Researcher: The target is the head fiber protein from Porphyromonas, or possibly one domain of it: MMKITYNKDTAQGAKEIWREDTVRVDSGGYNLDTTGLTDGSTVDKGTPLVVDFEKRTAKVAKGADESKTNRLLYAGVKVESGATITAVNAADEVRAEIIPLSDAVVKALQANGRFLFLKNPASV

The starting binder is a nanobody, numbered sequentially along its chain: QVQLVESGGGLVQPGGSLRLSCAASGFPVRYYSMAWFRQAPGKEREGVSWLSSDGDTTTYVDSVKDRFTISRHNANNTVYLQMNMLKPEDTAIYYCAAAIPGVFTKEDDPDDYWGQGTQVTVSS

Where does it sit?

Modeller: All three CDR loops meet a site made largely of target loops. It runs from Gly36 to Asp44 and includes Lys15, Thr47, Pro48, Val60, Lys62 and the region around Pro100. Every structure and binding effect here is computed, not measured.

Researcher: The first trial is Tyr32Met + Val103Trp. Tyr32 in CDR1 rests on the target's Pro100. Val103 in CDR3 contacts the target's Leu37, Val43 and Val60, and its backbone bonds to Lys62. What happens?

Modeller: Predicted affinity is about the same, so the starting design remains the current lead. Trp103 adds the target's Thr47 but loses the Lys62 bond, and Met32 leaves Pro100. Gains and losses may cancel.

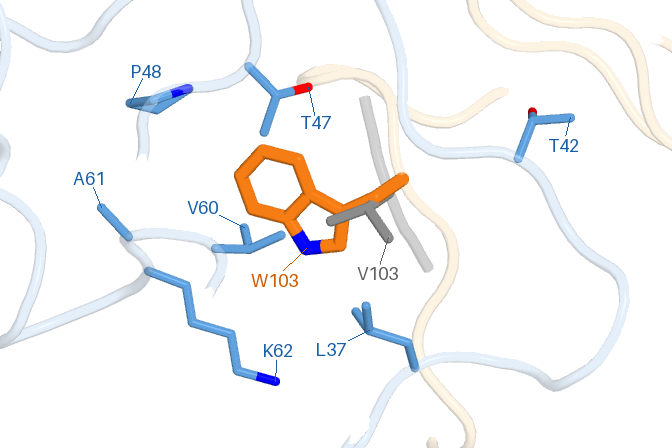
Val103Trp near the target's Leu37, Thr47 and Val60, with the old side chain gray, the new one orange and target residues blue. Only one of the repeated predictions is pictured each time, with dashes for its possible hydrogen bonds; a bond that most other predictions lack is treated as absent in the text.

Researcher: What about Tyr32Phe + Ser52Phe? Tyr32 lies on the target's Pro100, and Ser52 in CDR2 touches its Thr42.

Modeller: Predicted binding hardly changes, and neither edit is kept. Phe32 holds the Pro100 contact, while Phe52 extends to the target's Gly76 and Val77. The pose shifts and sheds other contacts, perhaps offsetting that extra surface.

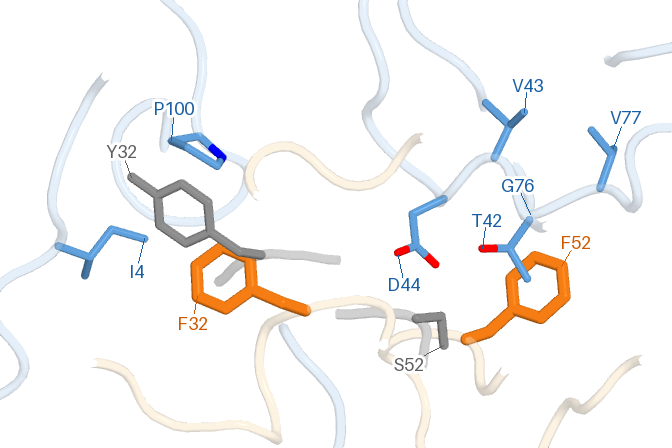
Ser52Phe + Tyr32Phe, with the target's Thr42, Gly76, Val77 and Pro100.

Researcher: Next is Leu51Ala + Ala99Val. Leu51 in CDR2 only grazes the target's Thr42, as Ala99 in CDR3 does its Lys62.

Modeller: The pair is predicted to impair binding, and no reliable pose emerges. With so little target contact, these residues may matter more for supporting the binder's loops.

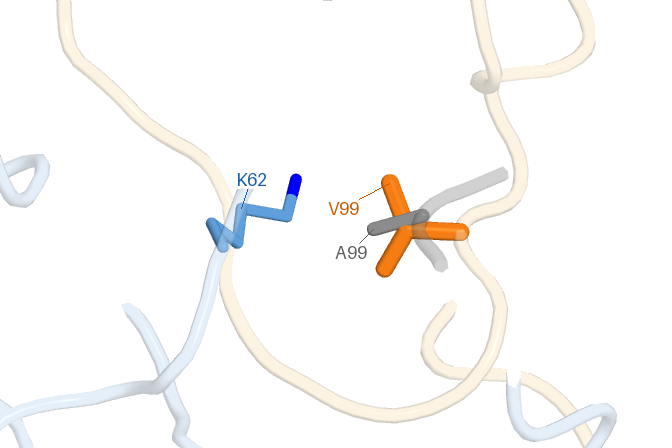
Ala99Val beside the target's Lys62.

Researcher: And Tyr31Leu + Trp50Ser? Tyr31 in CDR1 lies against the target's Ile98, with a backbone hydrogen bond to Lys15. Trp50 in CDR2 covers the target's Thr38, Gly40 and Ser41.

Modeller: Predicted affinity is lower, and the binder's placement is uncertain. Removing two aromatic rings probably costs packing surface, though their shares can't be separated.

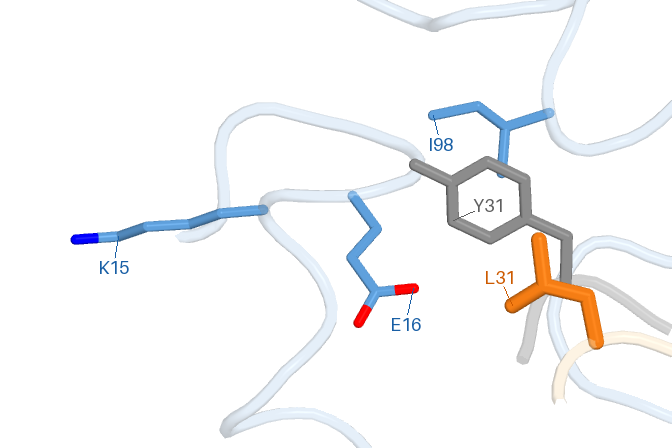
Tyr31Leu near the target's Lys15 and Ile98.

Researcher: How does Ser53Arg fare? This CDR2 serine hydrogen-bonds to the target's Asp44 through both side chain and backbone.

Modeller: It leaves predicted affinity roughly level and isn't adopted. Arg53 keeps the backbone bond and reaches the target's backbone at Lys45 and Ile99. However, the pose moves and the binder's Ser33 loses its backbone bond to Asp44, so this looks like an even trade.

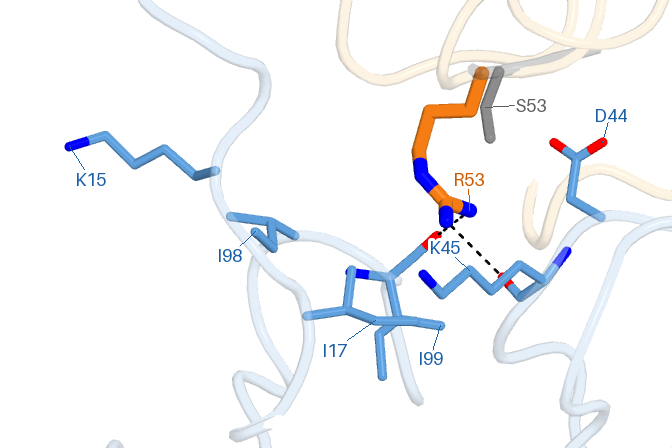
Ser53Arg with the target's Asp44, Lys45 and Ile99.

Researcher: Now take Tyr31Trp + Ser53Asn, replacing the tyrosine that contacts the target's Lys15 and Ile98 and the serine bonded to its Asp44.

Modeller: There is little predicted difference, so the current lead stays. Trp31 adds packing against Lys15, and Asn53 bonds to the backbone of the target's Lys45. Meanwhile the binder's Pro101 slips off the target's Thr47 and Pro48, which may erase the benefit.

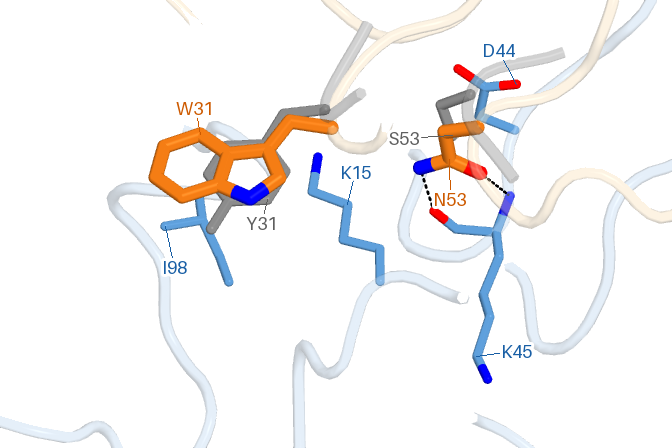
Tyr31Trp + Ser53Asn among the target's Lys15, Asp44, Lys45 and Ile98.

Researcher: What of Tyr32Leu + Asp111Phe? Tyr32 touches the target's Pro100, and Asp111 in CDR3 sits near the target's similarly charged Glu66.

Modeller: Predicted affinity is far lower, with no dependable pose. Removing a repulsion sounds helpful, but a bulky ring might disturb CDR3, or leucine might fit poorly at 32. Either edit could be responsible.

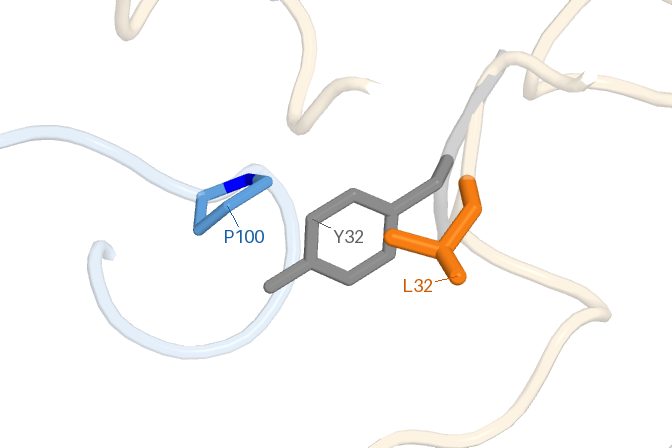
Tyr32Leu, laid onto the earlier design's pose, beside the target's Pro100.

Researcher: Then comes Phe104Leu. This CDR3 residue makes backbone hydrogen bonds with the target's Thr38.

Modeller: It is predicted to impair binding severely, and the complex has no convincing arrangement. Leucine could make the same backbone bonds, so I infer that the ring helps hold the loop in position.

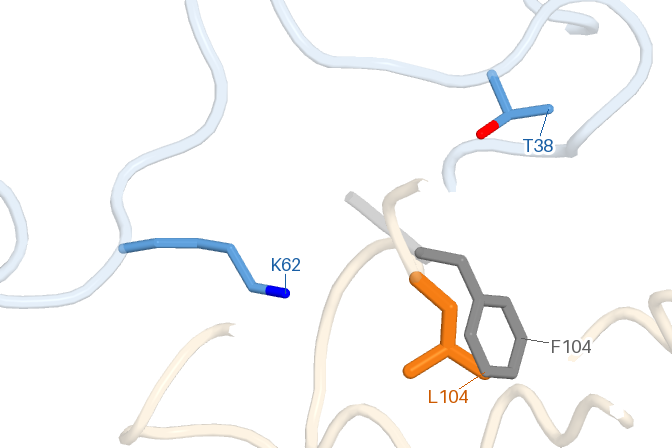
Phe104Leu with the target's Thr38 and Lys62.

Researcher: What does Ser52Lys do, where the serine meets the target's Thr42?

Modeller: Predicted affinity falls steeply, and the pose becomes unreliable. Size alone is an unlikely cause, since phenylalanine was tolerated in an earlier pair. Confining a positive charge here may be the problem.

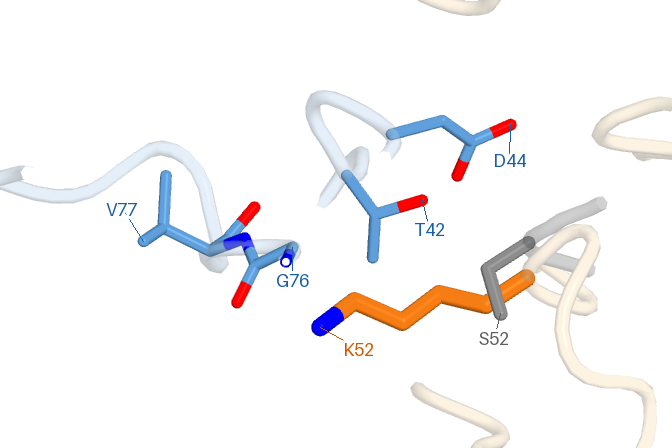
Ser52Lys near the target's Thr42, Asp44, Gly76 and Val77.

Researcher: And Ser33Leu? This CDR1 serine bonds to the target's Asp44 with both its hydroxyl and its backbone.

Modeller: It is predicted to improve binding greatly, and the variant becomes the current lead. Leu33 keeps the backbone bond but gives up the hydroxyl's, and the binder's Trp50 loses touch with the target's Thr38. Those changes don't explain the gain. Leucine may fill space between the binder's loops better.

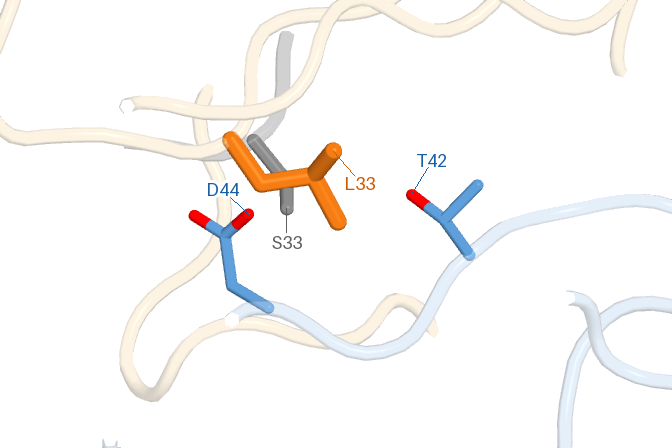
Ser33Leu beside the target's Thr42 and Asp44.

Researcher: On that background, what about Gly102Asn? This CDR3 glycine's backbone bonds to the target's Asp44 and Thr47.

Modeller: Predicted affinity is lower. Asn102 adds hydrogen bonds to Asp44 and the backbone of the target's Ile99, but the Thr47 bond goes. Glycine probably allows a close fit or backbone shape that the extra bonds can't replace.

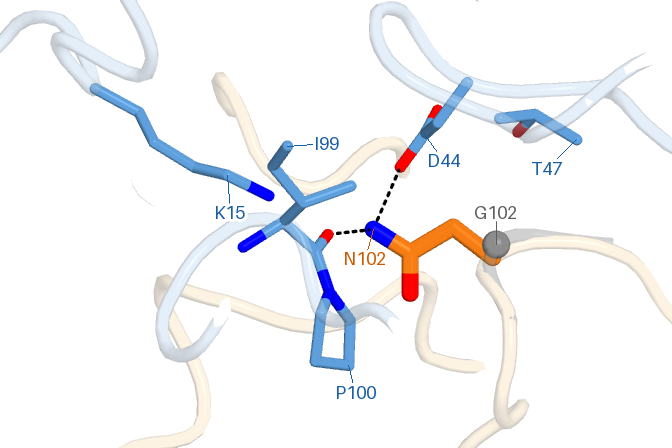
Gly102Asn with the target's Asp44, Thr47 and Ile99.

Researcher: Next is Arg30Glu + Ile100Phe. Arg30 in CDR1 brushes the target's Lys15, and Ile100 in CDR3 has a backbone bond to its Lys62.

Modeller: Together they are predicted to improve binding, and both enter the current lead. Glu30 lies against Lys15, although the binder's Tyr31 and Ser53 lose hydrogen bonds to that lysine. Phe100 spreads over the target's Pro100, Leu101 and Ser102. Better charge matching or broader packing could account for the gain.

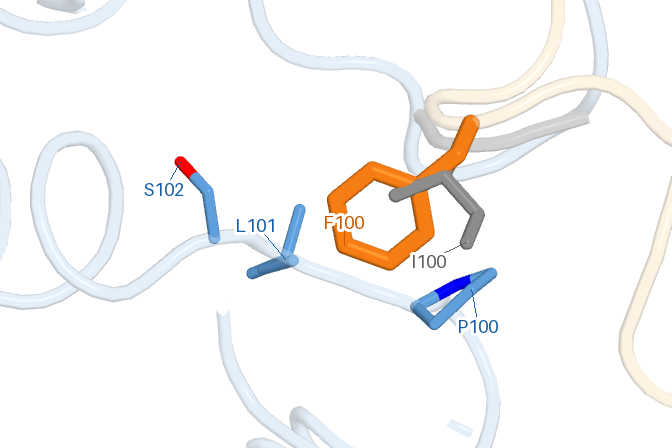
Ile100Phe against the target's Pro100, Leu101 and Ser102.

Researcher: How about Phe104Pro, at the residue whose backbone pairs with the target's Thr38?

Modeller: Predicted affinity is much lower. Pro104 has no lasting target contact, and the binder's Gly102 loses its bond to the target's Asp44. Proline lacks an amide hydrogen and restricts the backbone. Like leucine, it also removes the ring that may brace this loop.

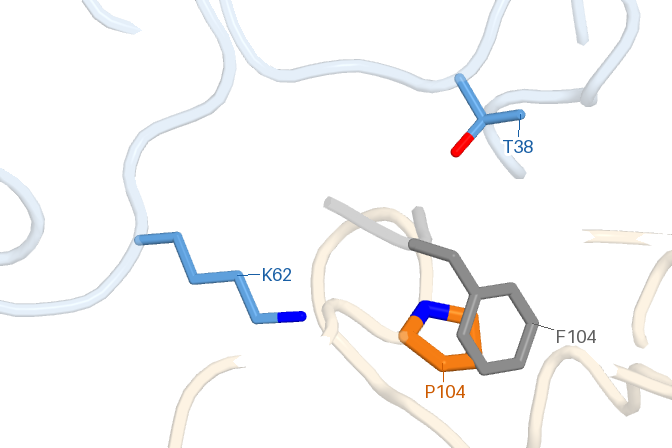
Phe104Pro with the target's Thr38 and Lys62.

Researcher: Now Phe100Lys + Asp109Gly, both in CDR3. Phe100 covers the target's Pro100 through Ser102, and Asp109 rests against its Lys62.

Modeller: Predicted affinity is higher, making this the current lead. Lys100 retains only the Pro100 contact, and Gly109 scarcely reaches Lys62. Elsewhere, Tyr31 and Ser53 regain their bonds to the target's Lys15, and Val103 trades the target's Leu37 for Thr47. The binder may seat better overall, but neither edit can be credited alone.

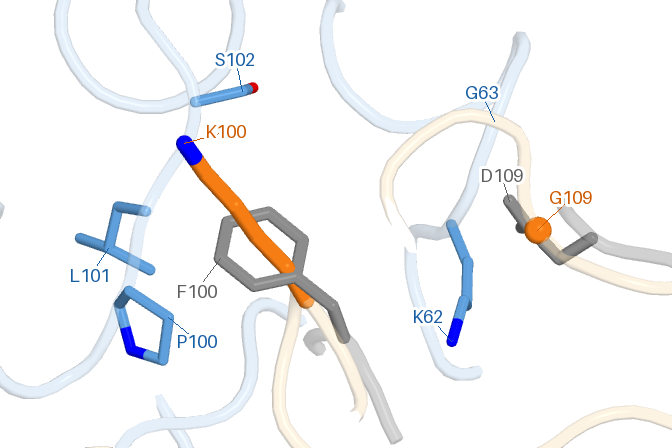
Phe100Lys + Asp109Gly near the target's Lys62, Gly63 and Pro100.

Researcher: What follows from Ser53Glu + Pro101Arg? Ser53 bonds to the target's Lys15 and Asp44, while Pro101 in CDR3 sits against its Pro48 and Lys62.

Modeller: They are predicted to impair binding heavily, leaving no trustworthy pose. Each could bring like charges together, Glu53 with Asp44 and Arg101 with Lys62. Losing proline may also loosen the loop.

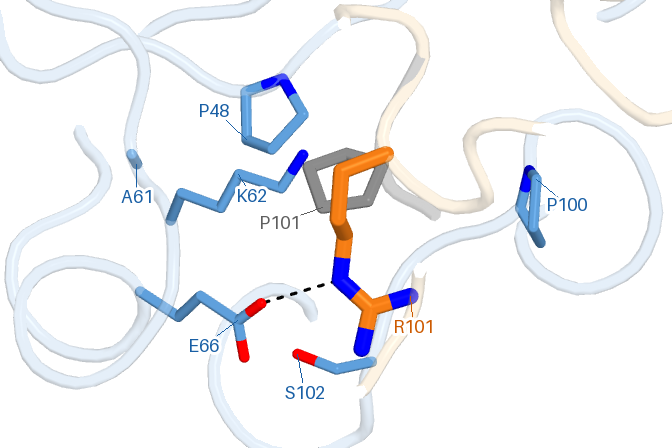
Pro101Arg near the target's Pro48, Lys62 and Glu66.

Researcher: And Asp56Pro + Gly109Arg? Asp56 in CDR2 has no consistent target contact, and Gly109 is just within reach of the target's Lys62.

Modeller: Predicted affinity goes down. Pro56 stays clear of the target, Arg109 presses on Lys62, and the pose shifts, costing Gly102 its bond to the target's Thr47. Repulsion from Lys62 or a reshaped CDR2 could be the cause.

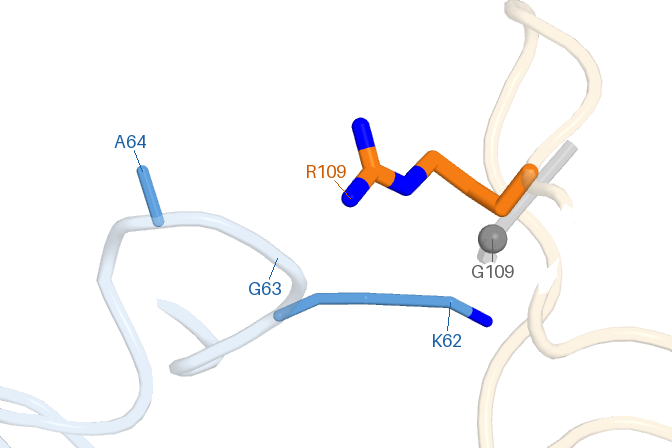
Gly109Arg beside the target's Lys62, Gly63 and Ala64.

Researcher: What about Thr57Ile + Ala99Tyr? Thr57 in CDR2 skims the target's Thr42, and Ala99 lightly touches its Lys62 and Pro100.

Modeller: The pair is predicted to impair binding substantially. Ile57 contacts the target's Thr42 and Gly76, and Tyr99 hydrogen-bonds to Lys62. But Tyr31 loses its bond to the target's Lys15, and Pro101 leaves the target's Pro48. The added bulk may displace more valuable contacts.

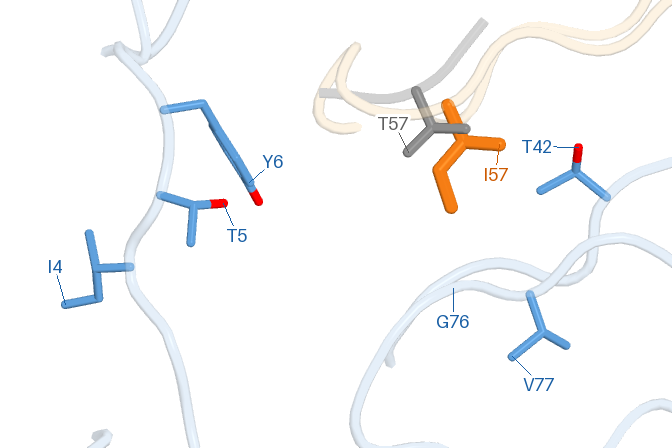
Thr57Ile near the target's Thr42, Gly76 and Val77.

Researcher: Which design is best overall?

Modeller: The one carrying Arg30Glu + Ser33Leu + Ile100Lys + Asp109Gly. Its predicted affinity is far higher than the starting design's, and its interface is modelled with confidence.

Its sequence is: QVQLVESGGGLVQPGGSLRLSCAASGFPVEYYLMAWFRQAPGKEREGVSWLSSDGDTTTYVDSVKDRFTISRHNANNTVYLQMNMLKPEDTAIYYCAAAKPGVFTKEDGPDDYWGQGTQVTVSS

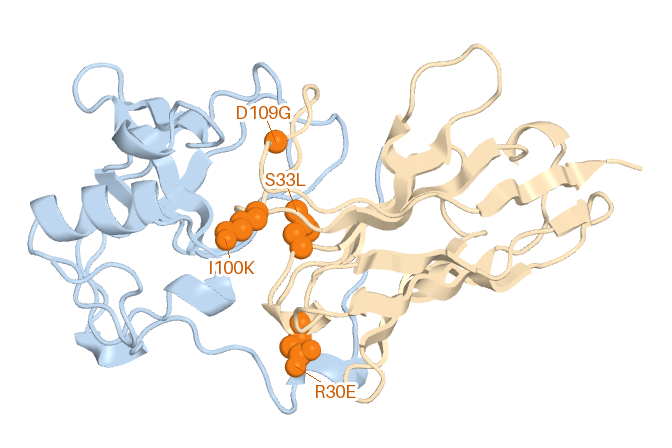
The whole final complex, with the target pale blue, the binder pale orange and side chains that differ from the start as orange spheres.

Researcher: So what does this target want from a binder?

Modeller: The predictions favor a closely fitted CDR3. That means Pro101 against the target's Pro48 and Lys62, glycine at 102 bonding to Asp44 and Thr47, and a hydrophobic residue at 103 over Val43 and Val60. Phenylalanine is preferred at 104, possibly as a brace. The binder's Lys106 meets the target's Gly36 and Leu37, and Asp112 forms a salt bridge with its Lys62.

Around that core, the favored design has aromatic rings at 31, 32 and 50, covering the target's Ile98, Pro100 and Gly40 region respectively. A hydrogen-bonding side chain suits 53, near the target's Asp44. Leucine at 33 gives the clearest single predicted gain, while Glu30, Lys100 and Gly109 have support only from paired edits.

The predictions argue against lysine at 52, asparagine at 102, and leucine or proline at 104. Less certainly, since these edits came in pairs, they discourage enlarging Ala99 or placing like charges beside the target's Asp44 and Lys62. Extra contacts often bring no predicted benefit here when they disturb the existing fit.